The target is a DUF1569 domain-containing protein from Acidobacteriota.

Target sequence: MKSLFNPADRESLSHRLAALEPDAQRQWGKMDPAQMLKHCSIALGDLLGDRSVKQAFLGKLITPLIRGQIFGEKPFRRNSPTDPIYVVSDLQDFEAERTRLATLIDRVVQRGAAKTEGRVHPFFGRLSGDQWGRLIYKHFDHHLRQFGV

Starting minibinder: QTRAEIETEVQIYKQLVVNHVADKLDDLLDGSAEGRAEKKRLMKIARKIIKKIFDGFFDAMVAAEEARQAQ

Nothing here comes from an experiment: the structures and the effects on binding are all computed.

## Step 1

After Tyr13Leu + Leu16Met + Ala22Glu, the interface is predicted to be less stable. On the binder's first helix, Leu13 still meets target Leu58, Gly59, Ile62 and Phe123, but gives up Ala56 and a hydrogen bond to the Phe123 backbone. Met16 keeps leucine's partners, and Glu22 adds a salt bridge to target Arg77. Losing the broad ring at 13 may be the cost, though no edit is isolated. The starting design remains the baseline.

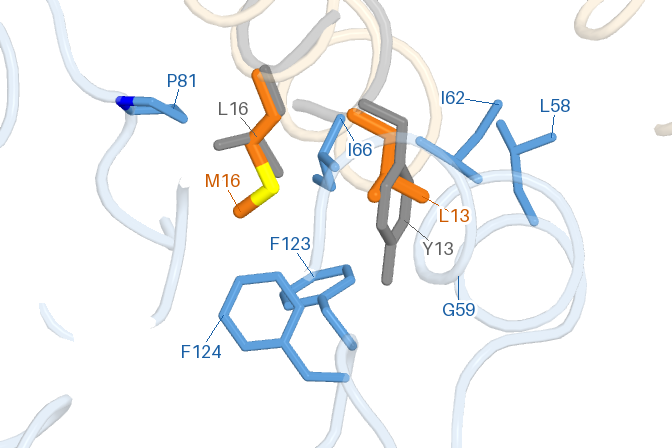
Tyr13Leu and Leu16Met (old side chains gray, new orange) beside target Leu58, Ile62, Ile66 and Phe123 (blue). Here and below, any dashes link polar atoms that lie close in one sampled model; the description keeps to bonds found in a majority of the models.

## Step 2

Ile12Tyr + Gln15Gly + Ala22Glu keeps predicted affinity near the baseline. Tyr12 extends along the target loop to Thr82, Asp83 and Pro84, and Glu22 again pairs with target Arg77. Gly15, having no side chain, loses target Asn79 and only grazes Pro81. The gains and losses may cancel, and nothing is carried forward.

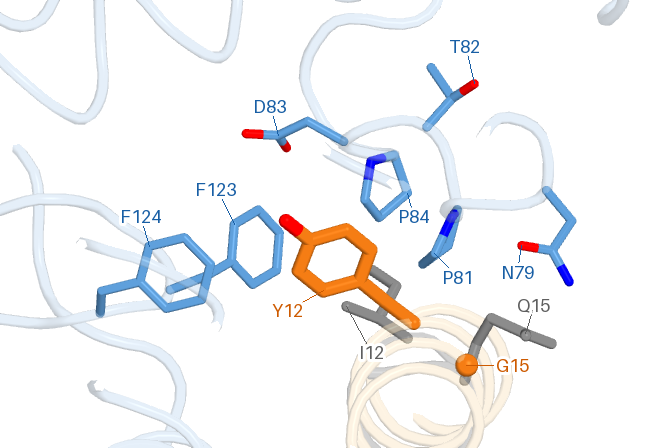
Ile12Tyr and Gln15Gly with target Asn79, Pro81 to Pro84, and Phe123.

## Step 3

The Thr8Phe + Val17Trp + Asp23Gln variant is predicted to bind far worse and is dropped. It has no reliable pose, so there are no new contacts to inspect. Large rings replace the small side chains resting on target Pro84 and Ile62, while position 23 loses the charge that pairs with target Arg77. Crowding is one possible cause.

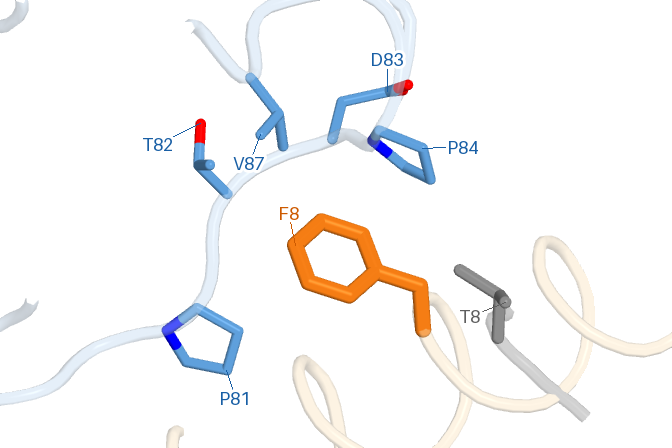
Thr8Phe near target Pro81 to Pro84 and Val87.

## Step 4

With Ile12Phe + Tyr13Phe + Gln15Gly in place, modelled binding is stronger, and this becomes the baseline. Phe12 keeps target Pro81 and Phe123 and adds Thr82, Asp83 and Phe124. Phe13 loses tyrosine's hydrogen bond but also reaches target Phe124, and binder Leu16 picks up target Ile70. Gly15 makes little contact. The two rings probably cover this nonpolar patch more completely, and the hydroxyl at 13 appears dispensable in this combination.

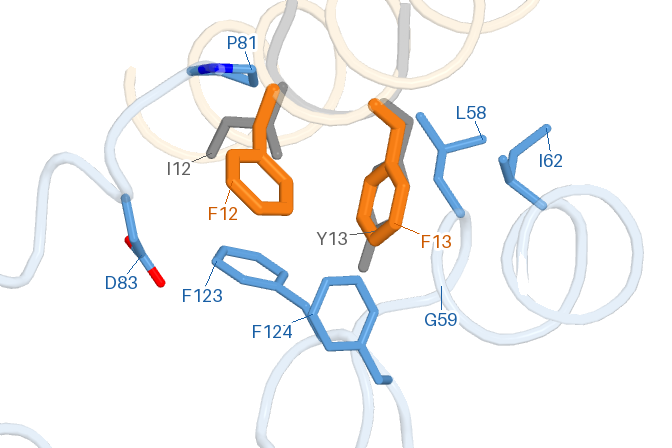
Tyr13Phe and Ile12Phe among target Leu58, Ile62, Pro81, Phe123 and Phe124.

## Step 5

At a glance, Thr8Gly + His20Asn + Asp23Asn seems binding-neutral in the prediction. Gly8 nearly lets go of target Pro84. Asn20 stays on target Ile66 and gains a backbone hydrogen bond with Gln69, while Asn23 trades the salt bridge to target Arg77 for a hydrogen bond and packing. Small amides look acceptable along this polar edge, but the baseline is unchanged.

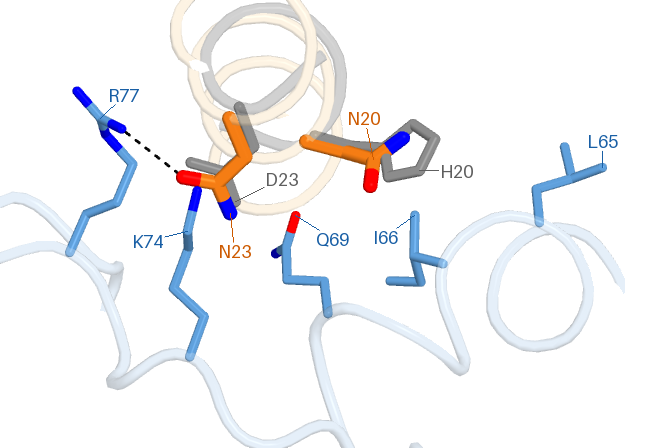
His20Asn and Asp23Asn facing target Ile66, Gln69, Lys74 and Arg77.

## Step 6

The computed effect of Phe13Lys + Leu16Glu + Lys39Tyr on binding is strongly unfavorable, and no dependable pose emerges. In the baseline, Phe13 and Leu16 cover target Leu58, Ile62, Ile66, Ile70 and Phe124. Burying charges there means stripping away their water with little in return. That likely outweighs any relief from removing binder Lys39's positive charge near target Arg77, and the edits are discarded.

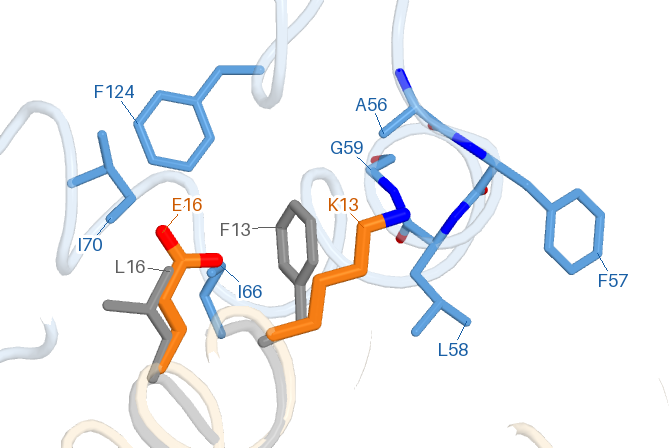
Phe13Lys and Leu16Glu laid onto the earlier pose, with target Leu58, Ile66, Ile70 and Phe124.

## Step 7

Phe12Glu + Phe13Leu + Asp26Glu leaves an interface that is expected to be far less stable. The binder shifts, with Glu12 hydrogen bonding to target His39, His139 and His143. Leu13 retains only target Phe123 and Phe124, and Glu26 loses the salt bridge to target Arg77 despite keeping its charge. The new polar contacts apparently cannot replace the aromatic packing, so the baseline stands.

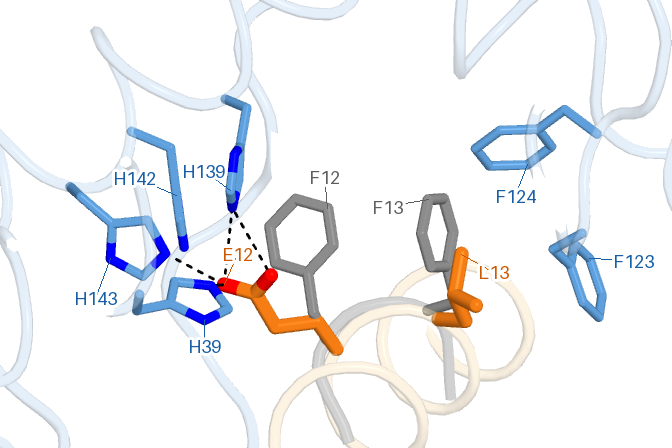
Phe12Glu and Phe13Leu, with the old binder laid onto the new pose, near target His39, Phe123, His139 and His143.

## Step 8

Relative to the baseline, Val10Lys + Phe13Met + His20Met lowers predicted affinity and is not kept. Lys10 only brushes target Leu58, where valine sits against it. Met13 and its neighbor Phe12 both lose target Phe124, and binder Leu16 loses target Ile70. Met20 gains target Leu65 and Gln69, but extra contact at the edge seems a poor exchange for looser central packing.

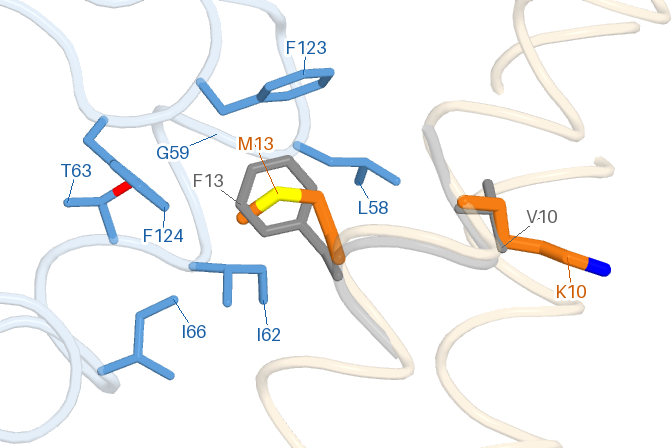
Phe13Met and Val10Lys with target Leu58, Ile62, Phe123 and Phe124.

## Step 9

The Val10Leu + Ala22Tyr + Asp26Ile variant binds far worse in the model and cannot be placed with confidence. Ile26 cannot form aspartate's salt bridge to target Arg77, Tyr22 adds bulk beside that arginine, and Leu10 enlarges a side chain touching target Leu58. Any of these could matter, and all three are set aside.

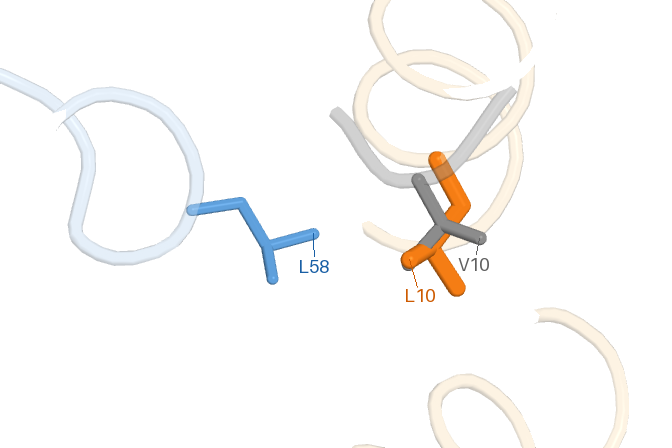
Val10Leu next to target Leu58.

## Step 10

With Asp23Tyr + Asp27Asn + Phe57Gln, predicted binding is far weaker than for the baseline, which stays. The salt bridges to target Arg77 and Lys74 both go, although Tyr23 leans on that lysine. On the binder's second helix, Gln57 keeps target Leu58 but loses Leu61, and binder Phe54 comes off target Ile62. Charge pairing and nonpolar cover suffer together, so their shares cannot be separated.

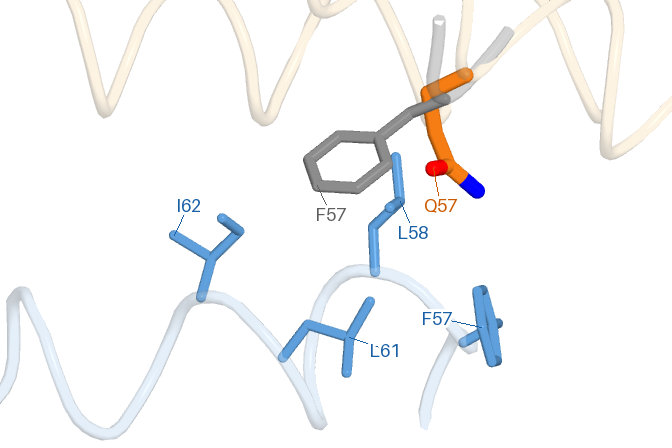
Binder Phe57Gln opposite target Phe57, Leu58, Leu61 and Ile62.

## Step 11

Going by the prediction, Phe12Leu + Phe13Val + Phe54His hurts binding badly. No trustworthy pose remains, and the set is dropped. Leucine and valine are still hydrophobic but offer less surface than the rings covering target Phe123 and Phe124, while His54 is a more polar partner for target Leu58 and Ile62. Size and shape may therefore matter as well as greasiness.

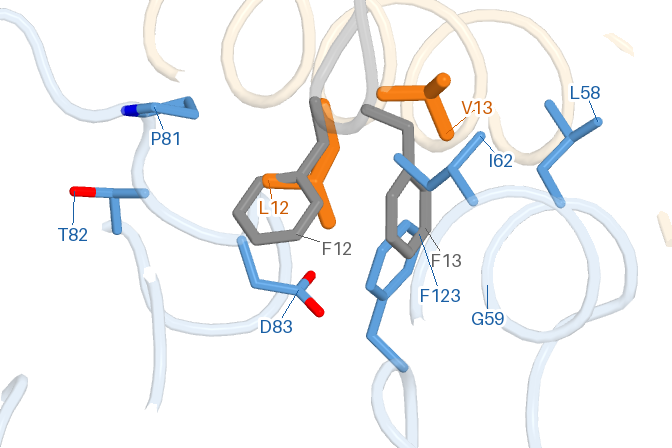
Phe12Leu and Phe13Val with target Leu58, Ile62, Pro81 and Phe123.

## Step 12

Phe12Gly + Asn19Ser + Ala22Val has a sharply unfavorable predicted effect and is not retained. The model finds no convincing pose. Gly12 removes the whole ring spanning target Pro81 to Asp83, Phe123 and Phe124, and a glycine one turn from binder Gly15 could also loosen the helix. The two edits near target Arg77 may contribute as well.

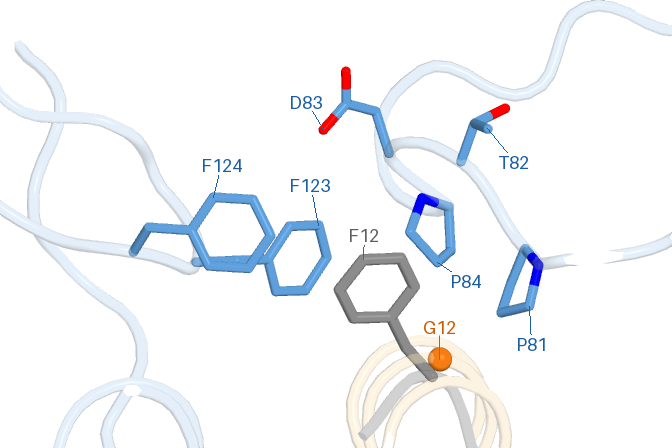
Phe12Gly beside target Pro81 to Pro84, Phe123 and Phe124.

## Step 13

The modelled interface after Glu9Leu + Phe13Gln + His20Leu is plausibly less stable. Baseline Glu9 hydrogen bonds to the backbone of target Phe57 and Leu58, which a leucine side chain cannot do. The binder adopts a different pose, with Leu9 on target His39, Ile42 and Ala43, Gln13 bonded to target His121, and Leu20 on target Ile66 and Gln69. This suggests Glu9 and Phe13 help position the helix. The baseline holds.

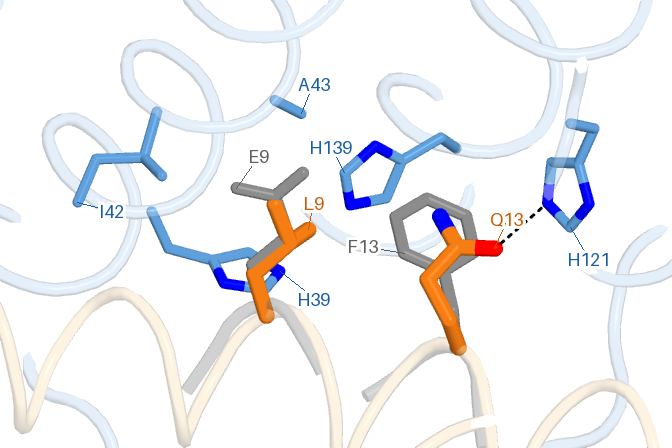
Glu9Leu and Phe13Gln, with the old binder laid onto the new pose, near target His39, Ile42, Ala43 and His121.

## Step 14

Leu16Lys + Asp27Asn + Phe54Tyr greatly lowers predicted affinity, leaves the pose unresolved and is discarded. Lys16 would bring a charge into leucine's place among target Ile66, Ile70, Pro81 and Phe124, which is the likeliest problem. However, Asn27 also gives up the charge paired with target Lys74, and Tyr54 adds a hydroxyl near target Leu58 and Ile62.

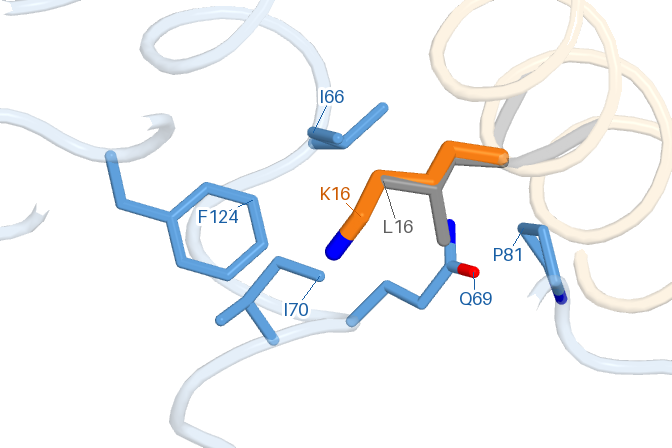
Leu16Lys laid onto the earlier pose, among target Ile66, Ile70, Pro81 and Phe124.

## Step 15

The Glu9Asn + Leu16Lys + Met61Leu variant is expected to bind far worse, again without a credible pose. Besides the charge at 16, the shorter Asn9 may miss the target backbone, and Leu61 reshapes the binder's contact with target Phe57 and Leu58. Every charged replacement of Leu16 so far accompanies a large loss, though never as a lone edit. Nothing carries over.

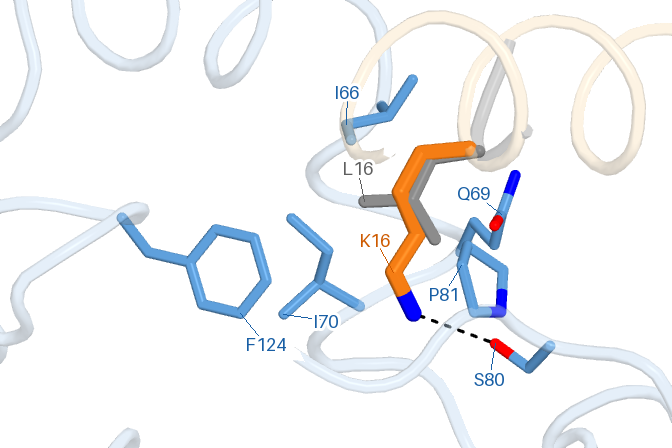
Leu16Lys with target Ile66, Gln69, Ile70, Ser80, Pro81 and Phe124.

## Step 16

With Thr8Gly + Asn19Asp + Ala22Glu in place, computed binding is stronger, giving a new baseline. Asp19 stays against target Arg77 and hydrogen bonds to Ser80, while Glu22 forms a salt bridge with that arginine. Gly8 largely releases target Pro84. More negative charge around the arginine plausibly helps, but Glu22 makes the same bridge in steps 1 and 2 without a net gain, so the credit belongs to the combination.

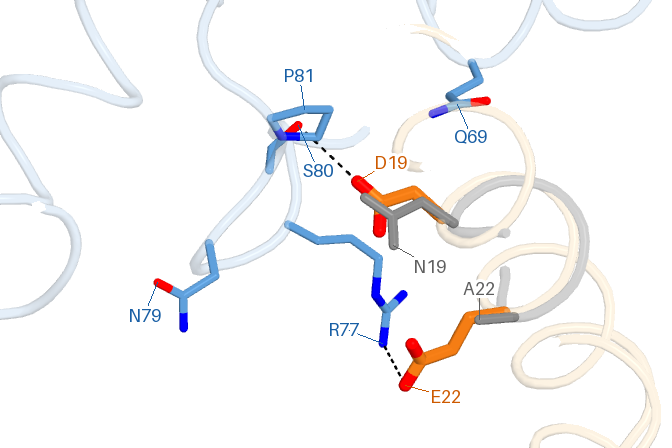
Asn19Asp and Ala22Glu around target Arg77, Asn79 and Ser80.

## Step 17

Asp23Ala + Lys39His + Phe54Asn seems to hurt predicted binding severely and is dropped. Ala23 loses the salt bridge to target Arg77, Asn54 leaves target Ile62, and binder Phe12 and Phe13 both lose target Phe124. His39 removes a like charge near the arginine but makes no lasting contact. One reading is that Phe54 supports the central packing from the second helix.

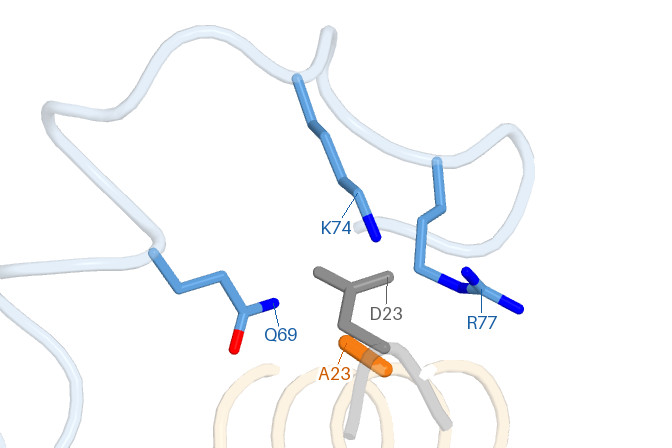
Asp23Ala near target Gln69, Lys74 and Arg77.

## Step 18

The predicted effect of His20Asn + Asp23Asn + Phe58Tyr is favorable, and all three are kept. Asn20 retains target Ile66 and adds packing and hydrogen bonds with Gln69. Asn23 swaps its salt bridge for a hydrogen bond to target Arg77 and rests against both Lys74 and Arg77. Binder position 58 has no persistent target contact before or after, so contacts do not explain its role. The same asparagines appear in the neutral step 5, so the gain may depend on Tyr58 or on the acids now at 19 and 22.

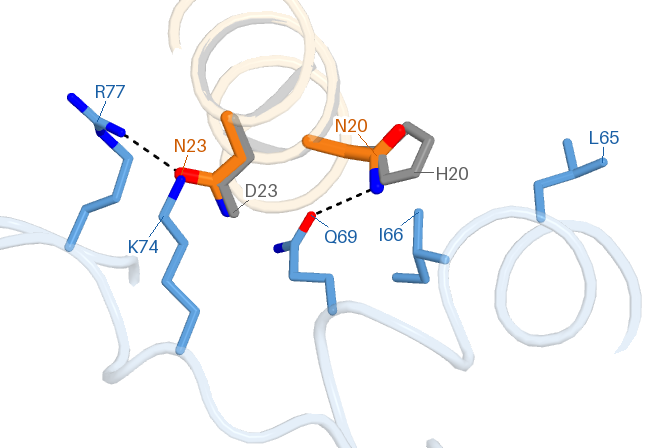
His20Asn and Asp23Asn with target Leu65, Ile66, Gln69, Lys74 and Arg77.

## What this target wants

The best design is the one from step 18, predicted to bind far better than the start: QTRAEIEGEVQFFKGLVVDNVENKLDDLLDGSAEGRAEKKRLMKIARKIIKKIFDGFYDAMVAAEEARQAQ

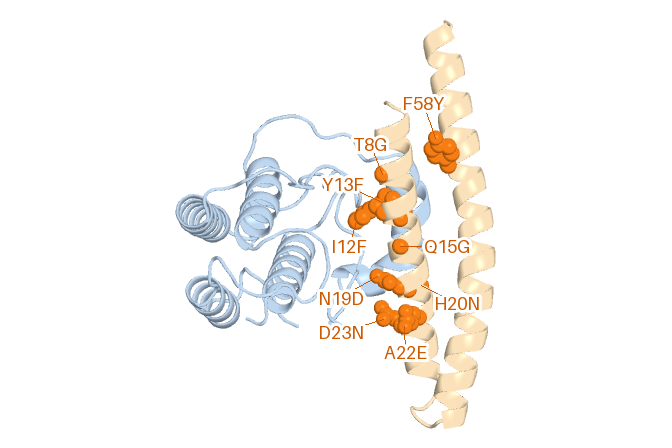
The final complex, with the target pale blue, the binder pale orange and side chains that differ from the start as orange spheres.

The predictions favor a nonpolar center on the binder's first helix: phenylalanines at 12 and 13 sharing target Phe123 and Phe124, and Leu16 reaching target Ile66 and Ile70. Binder Val10, Phe54, Phe57 and Met61 extend that cover around target Leu58, while Glu9 hydrogen bonds to the neighboring target backbone. Glycine is tolerated at binder positions 8 and 15.

Along the polar edge, they favor acids at binder positions 19, 22 and 26 around target Arg77, another at 27 for target Lys74, and small hydrogen-bonding side chains such as asparagine at 20 and 23.

Because the edits come in groups, the cautions are inferences. The predictions argue against charges at binder positions 12, 13 or 16, nonaromatic replacements at 12 or 13, polar replacements at 54 or 57, and swapping the acids at 9, 23 or 26 for nonpolar side chains.